A proline on a loop of the target, a DnaD N-terminal domain-containing protein from Dadabacteria bacterium, lies beside a patch of nonpolar helical side chains flanked by lysine and arginine. An 89-residue minibinder lays its second helix across this patch. The structures here are computed rather than measured, so every effect on binding is a prediction.

Target sequence: MSFKKQDKSKIIQIWGDILDEGFTSVPNLLLRYRANLGIKPQHLVLIIDIMSFKWDSQNPFPSYSALAQRAGVAERSIMRLVQDLEEMNLLIRKPRFDEETGAQITTIFDFRPLVQRLIEEMRKTQLEHTKETQTPEPVTRAGGGDKFVTQRRHI

Starting binder: GLSPAEIAFQLALQAIEEALKEAKENGEKLLSVVVPTPDGNGSIFIRGNAKFITENDLEFFKLQLIQYFSEEQAEELKEKLKAVVEELR

Each variant is made from the best design so far and compared with it. Headings and mutations refer to binder residues.

## Gly48, Asn49 and Leu63

Is G48V+N49E+L63Y affinity-enhancing, affinity-reducing or neutral? It is predicted to be strongly affinity-reducing, and no reliable pose emerges. In the starting design, Leu63 on helix 2 nestles against the target's Pro27, Leu29, Val115 and Leu118, where a bulkier, hydroxyl-bearing tyrosine may not fit. Binder Gly48 only grazes target Trp55 and Asn49 has no stable partner, but changing either could also disturb the fold.

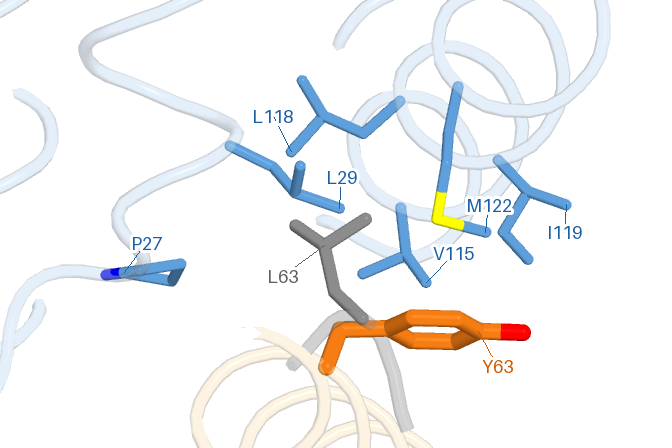
L63Y near target Pro27, Leu29, Val115 and Leu118, with the old side chain gray, the new one orange and target residues blue. These views use one predicted model apiece and draw its polar contacts as dashes; the description keeps to bonds found in a majority of the models.

## Leu11 and Phe45

Is L11E+F45L the better binder? Yes, it is predicted to be better, and both mutations carry forward. On strand 2, Phe45 rests against the target's Ile11. Leucine keeps that contact, adds target Phe23 and makes a backbone hydrogen bond to Ser25, perhaps because a smaller side chain lets the strand settle closer. Binder position 11 has no lasting target contact either way, though its contribution cannot be excluded.

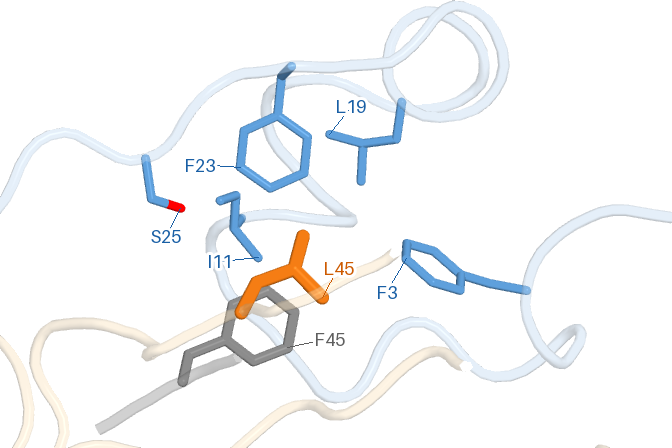
F45L beside target Ile11, Phe23 and Ser25.

## Phe52 and Asp57

Does F52M+D57N compromise binding? Yes, predicted binding falls sharply. The binder's loop residue Phe52 lies against target Lys54 and Pro60, while methionine keeps only Lys54. On helix 2, neutral Asn57 gives up aspartate's salt bridge to Lys54 and hydrogen-bonds to the backbone of target Met51. The pose shifts, and a new contact between binder Phe60 and target Leu30 apparently fails to offset the losses.

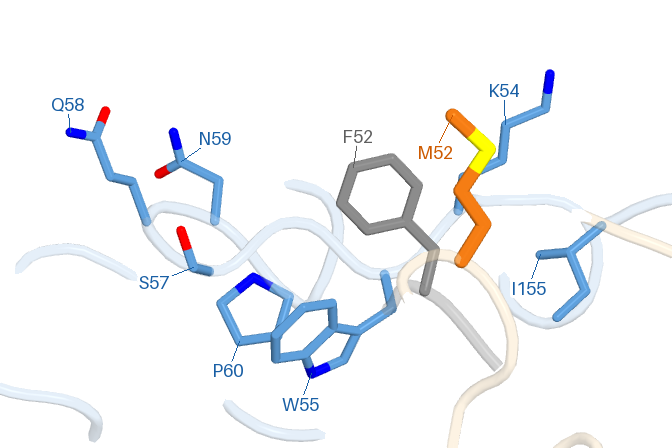
F52M near target Lys54, Gln58 and Pro60.

## Arg47 and Leu63

Would passing over R47K+L63R mean missing a better binder? No, predicted binding declines steeply, with no dependable pose. Arg47 on strand 2 normally lies against the target's Phe3 and Trp55 and forms a salt bridge with Asp20. Lysine keeps the charge but lacks the flat guanidinium group that suits aromatic neighbors. Arginine at binder position 63 would bring a charge into a nonpolar patch, so either mutation could be responsible.

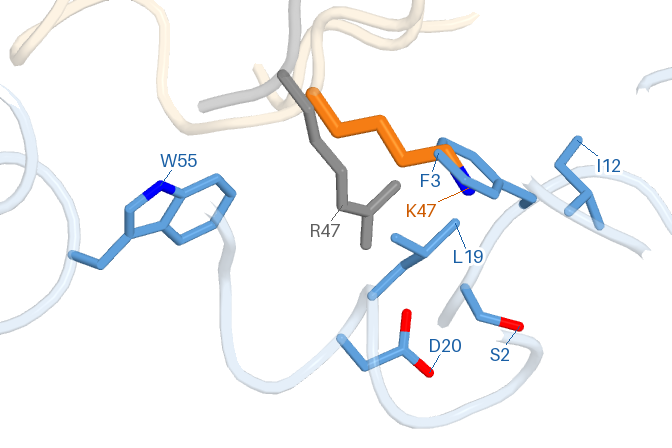
R47K laid onto the earlier design's pose, near target Phe3, Asp20 and Trp55.

## Val34 and Phe60

How does V34L+F60I affect recognition of the target? Recognition is predicted to suffer badly, leaving the pose uncertain. Phe60 on helix 2 fills a hydrophobic pocket formed by the target's Pro27, Ile47, Met51, Leu114 and Val115, which the shorter, branched isoleucine probably cannot span. Val34 on strand 1 merely brushes target Ser9 and Ile12, although enlarging it could upset the binder's own packing.

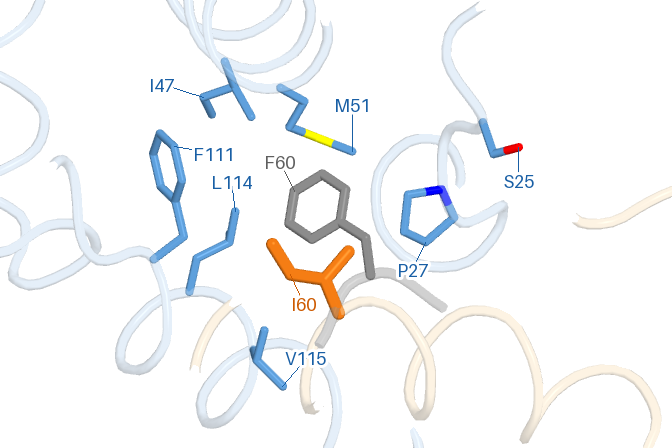
F60I among target Pro27, Ile47, Met51, Leu114 and Val115.

## Glu22 and Arg47

Is E22D+R47Y a gain or a loss for binding? A predicted loss. Tyrosine at binder position 47 still meets the target's Trp55, but loses Phe3 and, being uncharged, the salt bridge to Asp20. On helix 1, Asp22 trades glutamate's contact with target Lys4 for a salt bridge with Lys8. The pose shifts, and the new ion pair does not seem to replace what arginine supplied.

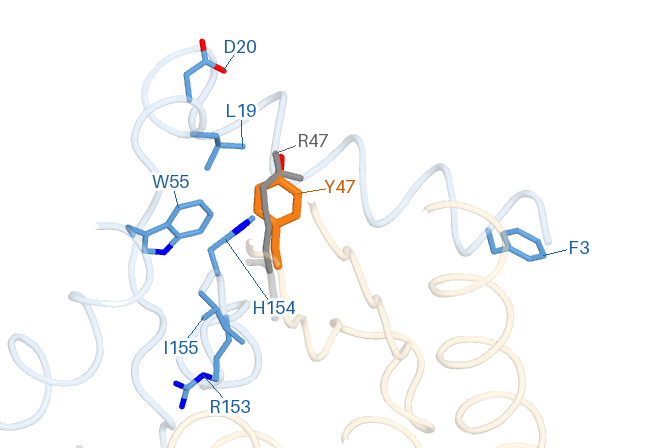
R47Y near target Phe3, Asp20 and Trp55.

## Gly40 and Ser43

Does G40E+S43T raise affinity, lower it or leave it alone? It is predicted to be neutral and is not kept. Binder loop position 40 only skims the target's Lys10, before and after. On strand 2, Thr43 touches target Ile11 as serine does, while its hydrogen bond moves from Ser9 to the backbone of Lys8. Binder Glu59 also picks up target Val115, with no apparent overall benefit.

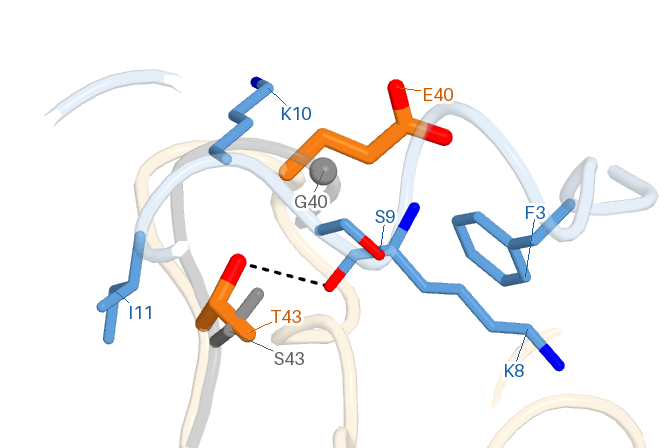
S43T and G40E beside target Lys8, Ser9, Lys10 and Ile11.

## Phe52 and Gln67

Does F52L+Q67E make the better binder? Yes, the prediction improves, and both mutations are kept. Leu52 holds the target's Lys54 and Pro60 and adds Gln58, so this loop position need not be aromatic. On helix 2, Glu67 retains glutamine's contact with target Leu29, and its negative charge adds a salt bridge to Arg32. Both plausibly help, even though binder Asp57 stops packing against Lys54 while remaining ion-paired with it.

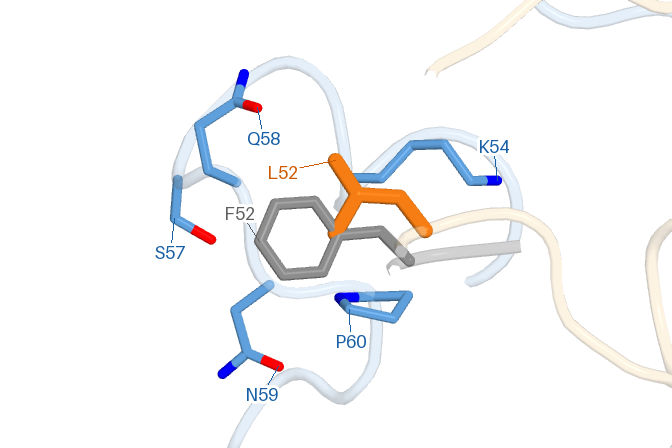
F52L against target Lys54, Gln58 and Pro60.

## Ile7 and Asn56

Does I7E+N56D weaken binding? Yes, severely in the prediction, which finds no convincing pose. Asn56 on helix 2 sits against the target's Met51 and Phe111 and hydrogen-bonds to the backbone of Phe109 and Phe111. Its amide can both donate and accept hydrogen bonds, whereas aspartate only accepts and would bring a charge into this snug spot. Binder Ile7 has no steady target partner, but its replacement might affect helix 1.

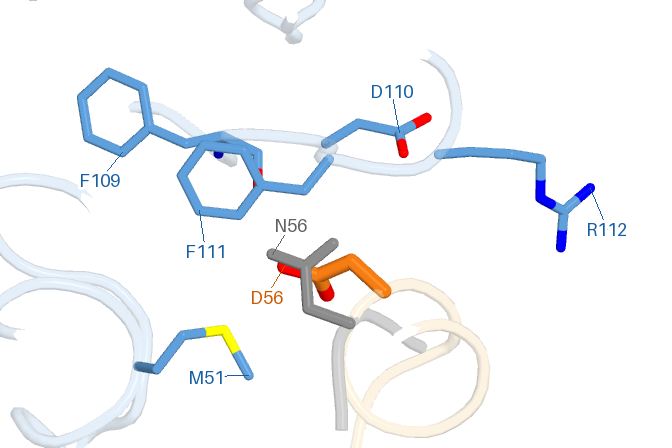
N56D laid onto the earlier design's pose, near target Met51, Phe109 and Phe111.

## Ala5, Ser43 and Asp57

Would leaving out A5S+S43A+D57N cost us a better binder? No, binding is expected to decline. Binder positions 5 and 43 have no persistent target contact here, before or after. Asn57 touches the target's Lys54 and hydrogen-bonds to the Met51 backbone, but the salt bridge is gone, and binder Leu52 loses target Gln58. New contacts from binder Leu30 to target Trp55, and from Asn49 and Ile53 to target Lys54, apparently do not compensate.

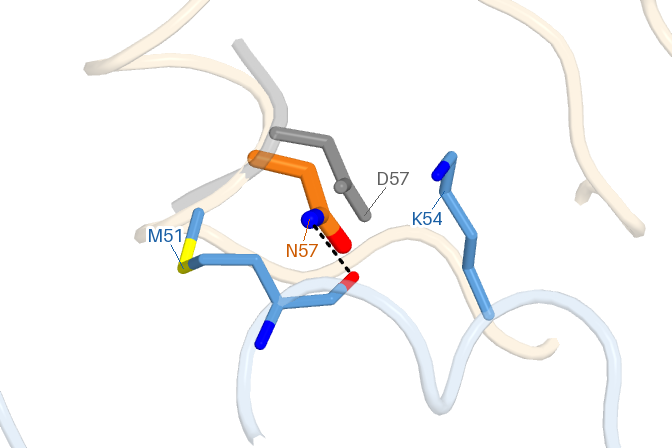
D57N beside target Met51 and Lys54.

## Glu18 and Leu63

What does E18Q+L63F do to recognition? Predicted recognition deteriorates greatly, and no pose is trustworthy. Glu18 on helix 1 hardly reaches the target's Lys4, making position 63 the likelier cause. Phenylalanine is nonpolar like leucine, which suggests that the space between target Pro27, Leu29, Val115 and Leu118 selects for size and shape too.

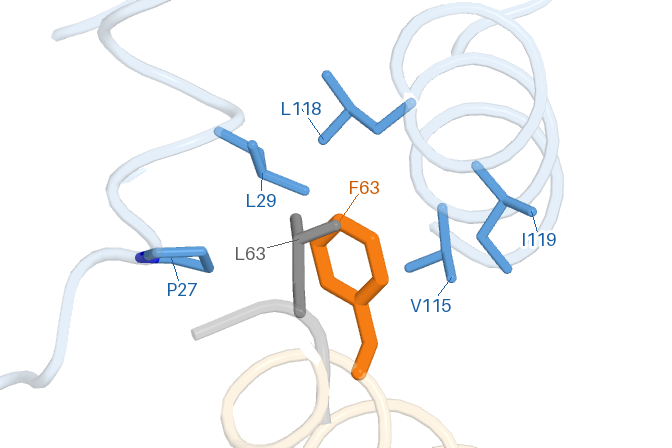
L63F among target Pro27, Leu29, Val115 and Leu118.

## Glu11 and Gln64

Would E11F+Q64R be a gain or a loss? A large predicted loss, without a credible pose. Gln64 on helix 2 leans on the target's Pro27, and a longer, charged arginine may fit poorly against that loop. Binder Glu11 has no regular target contact, and the effect of placing an aromatic ring there cannot be separated out.

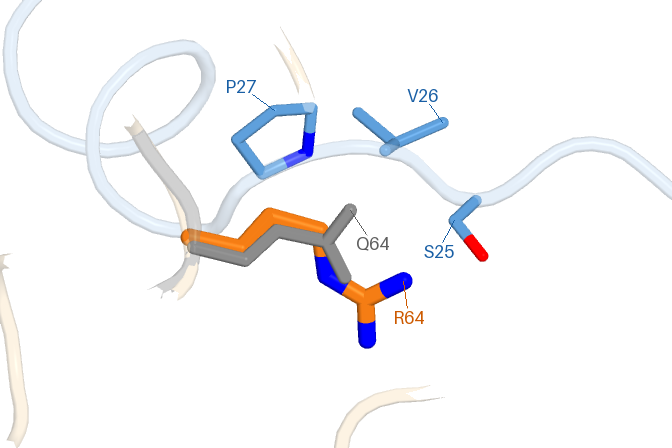
Q64R laid onto the earlier design's pose, near target Ser25, Val26 and Pro27.

## Glu11 and Leu63

Is E11W+L63Y enhancing, reducing or neutral for affinity? Strongly reducing, by prediction, with the pose unresolved. Tryptophan replaces a binder glutamate that makes no steady target contact, while tyrosine again displaces leucine from the patch around target Pro27 and Val115. The same outcome with different accompanying mutations points toward crowding at position 63, without proving it.

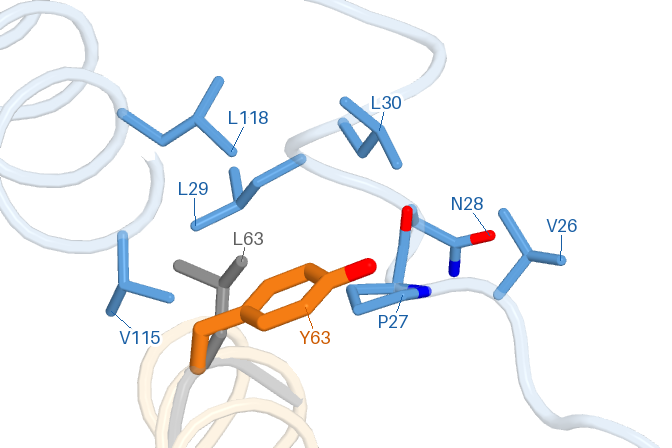
L63Y laid onto the earlier design's pose, near target Pro27, Leu29, Val115 and Leu118.

## Glu18 and Glu55

Is E18T+E55D the stronger binder? No, it is predicted to be comparable and is not adopted. Thr18 loses only a glancing contact with the target's Lys4. Glu55 on helix 2 pairs with target Arg112 in the starting design, but neither it nor aspartate holds a steady contact in this comparison, so little appears to be at stake.

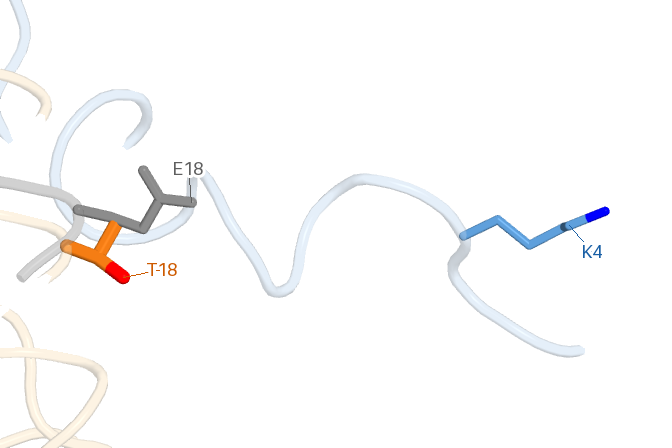
E18T near target Lys4.

## Glu11 and Asp57

Is binding compromised by E11W+D57E? Yes, it is predicted to be much weaker. Binder Trp11 gains a contact with the target's Phe3. Glu57 keeps the negative charge and touches target Met51 and Lys54, yet the salt bridge disappears, perhaps because the longer side chain misplaces the carboxylate. The pose shifts and binder Leu52 loses target Gln58, changes that could stem from either mutation.

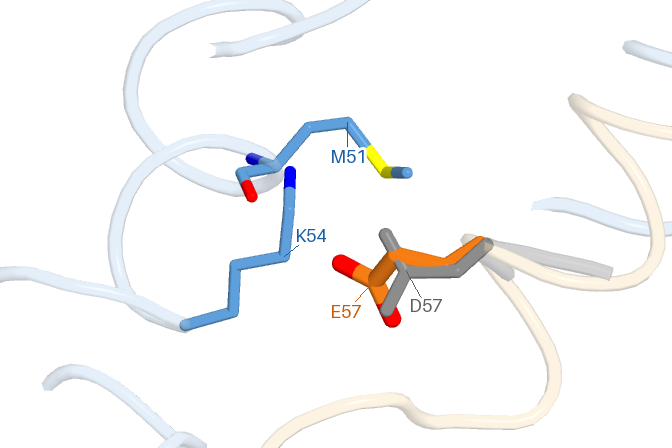
D57E beside target Met51 and Lys54.

## Leu30, Glu59 and Ile66

Would skipping L30K+E59M+I66L mean missing a better binder? Yes, it is predicted to bind better, and all three mutations carry forward. On helix 2, Met59 keeps glutamate's contact with the target's Arg112 and adds Val115, a good match for its nonpolar chain. Leu66 retains target Ile119 and Met122 and also reaches Leu29, while the binder's loop residue Lys30 just grazes Trp55. As the pose shifts, binder Glu71 gains target Met122, and Leu63 and Glu67 release target Leu29. Better hydrophobic packing is a plausible explanation, though no single mutation can take the credit.

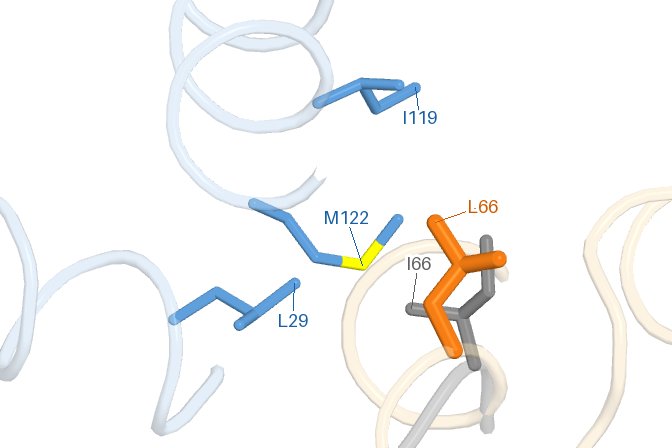
I66L against target Leu29, Ile119 and Met122.

## Ser32, Asn56 and Met59

How does recognition fare with S32V+N56D+M59E? It is predicted to suffer heavily, and no reliable pose remains. Binder Ser32 on strand 1 has no stable target partner. Glutamate at position 59 replaces the methionine lying on target Arg112 and Val115, but earlier designs tolerate it. Suspicion therefore falls mainly on Asp56, which again removes the amide that bonds to the backbone of target Phe109 and Phe111.

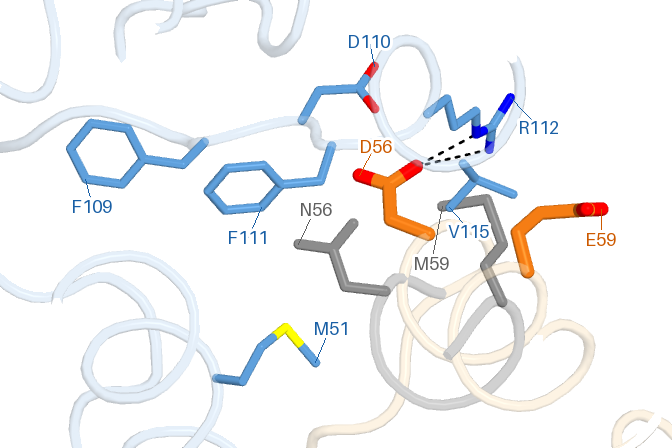
N56D and M59E near target Met51, Phe109, Phe111, Arg112 and Val115.

## Lys30 and Phe60

Does K30M+F60L bring a gain or a loss? A large computed loss. Binder position 30 only brushes the target's Trp55 with either side chain. Leu60 keeps target Met51 and Val115 but loses Pro27, Ile47 and Leu114, suggesting that it underfills the pocket, as isoleucine may. The pose shifts, and binder Glu55 loses a salt bridge to target Arg112.

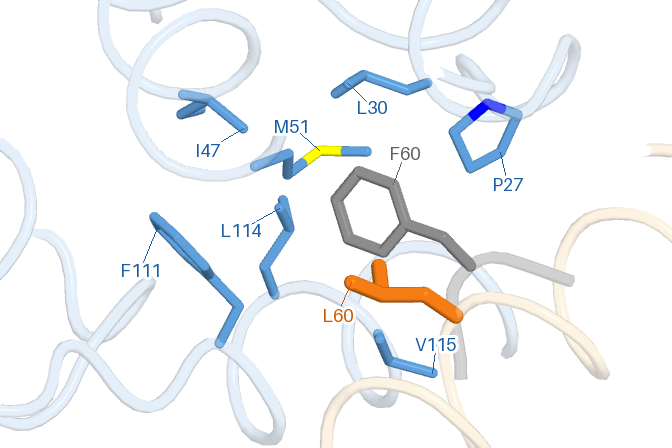
F60L among target Pro27, Ile47, Met51, Leu114 and Val115.

## What the target wants

The best design overall carries L11E+L30K+F45L+F52L+E59M+I66L+Q67E. It is predicted to bind far better than the start, with a confidently modeled interface.

Final binder: GLSPAEIAFQEALQAIEEALKEAKENGEKKLSVVVPTPDGNGSILIRGNAKLITENDLMFFKLQLLEYFSEEQAEELKEKLKAVVEELR

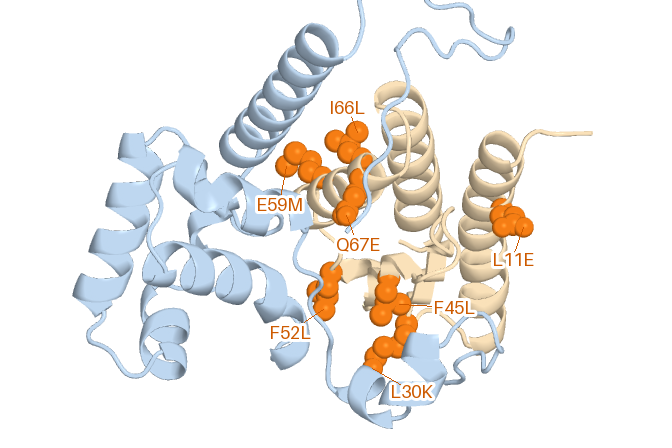
The whole final complex, with the target pale blue, the binder pale orange and side chains that differ from the start as orange spheres.

The predictions favor a closely fitted helix 2. Binder Phe60 fills the pocket around target Pro27, Ile47 and Met51, Leu63 fits beside Val115 and Leu118, and Asn56 offers an amide to the backbone of Phe109 and Phe111. Nonpolar Met59 and Leu66 extend this face, while leucines at 45 and 52 meet target Phe23 and Pro60, respectively.

Around that core, the models favor complementary charges with the right reach: binder Asp57 for target Lys54, Arg47 for Asp20 and Glu67 for Arg32. Binder Glu55 and Glu71 also pair with target Arg112 and Arg123, though position 55 tolerates aspartate.

The predictions argue against smaller aliphatic residues at binder position 60, aromatic or positively charged ones at 63, aspartate at 56, arginine at 64, and replacing Asp57 or Arg47, even conservatively. Because every variant combines mutations, these preferences are inferences, firmest where different combinations agree.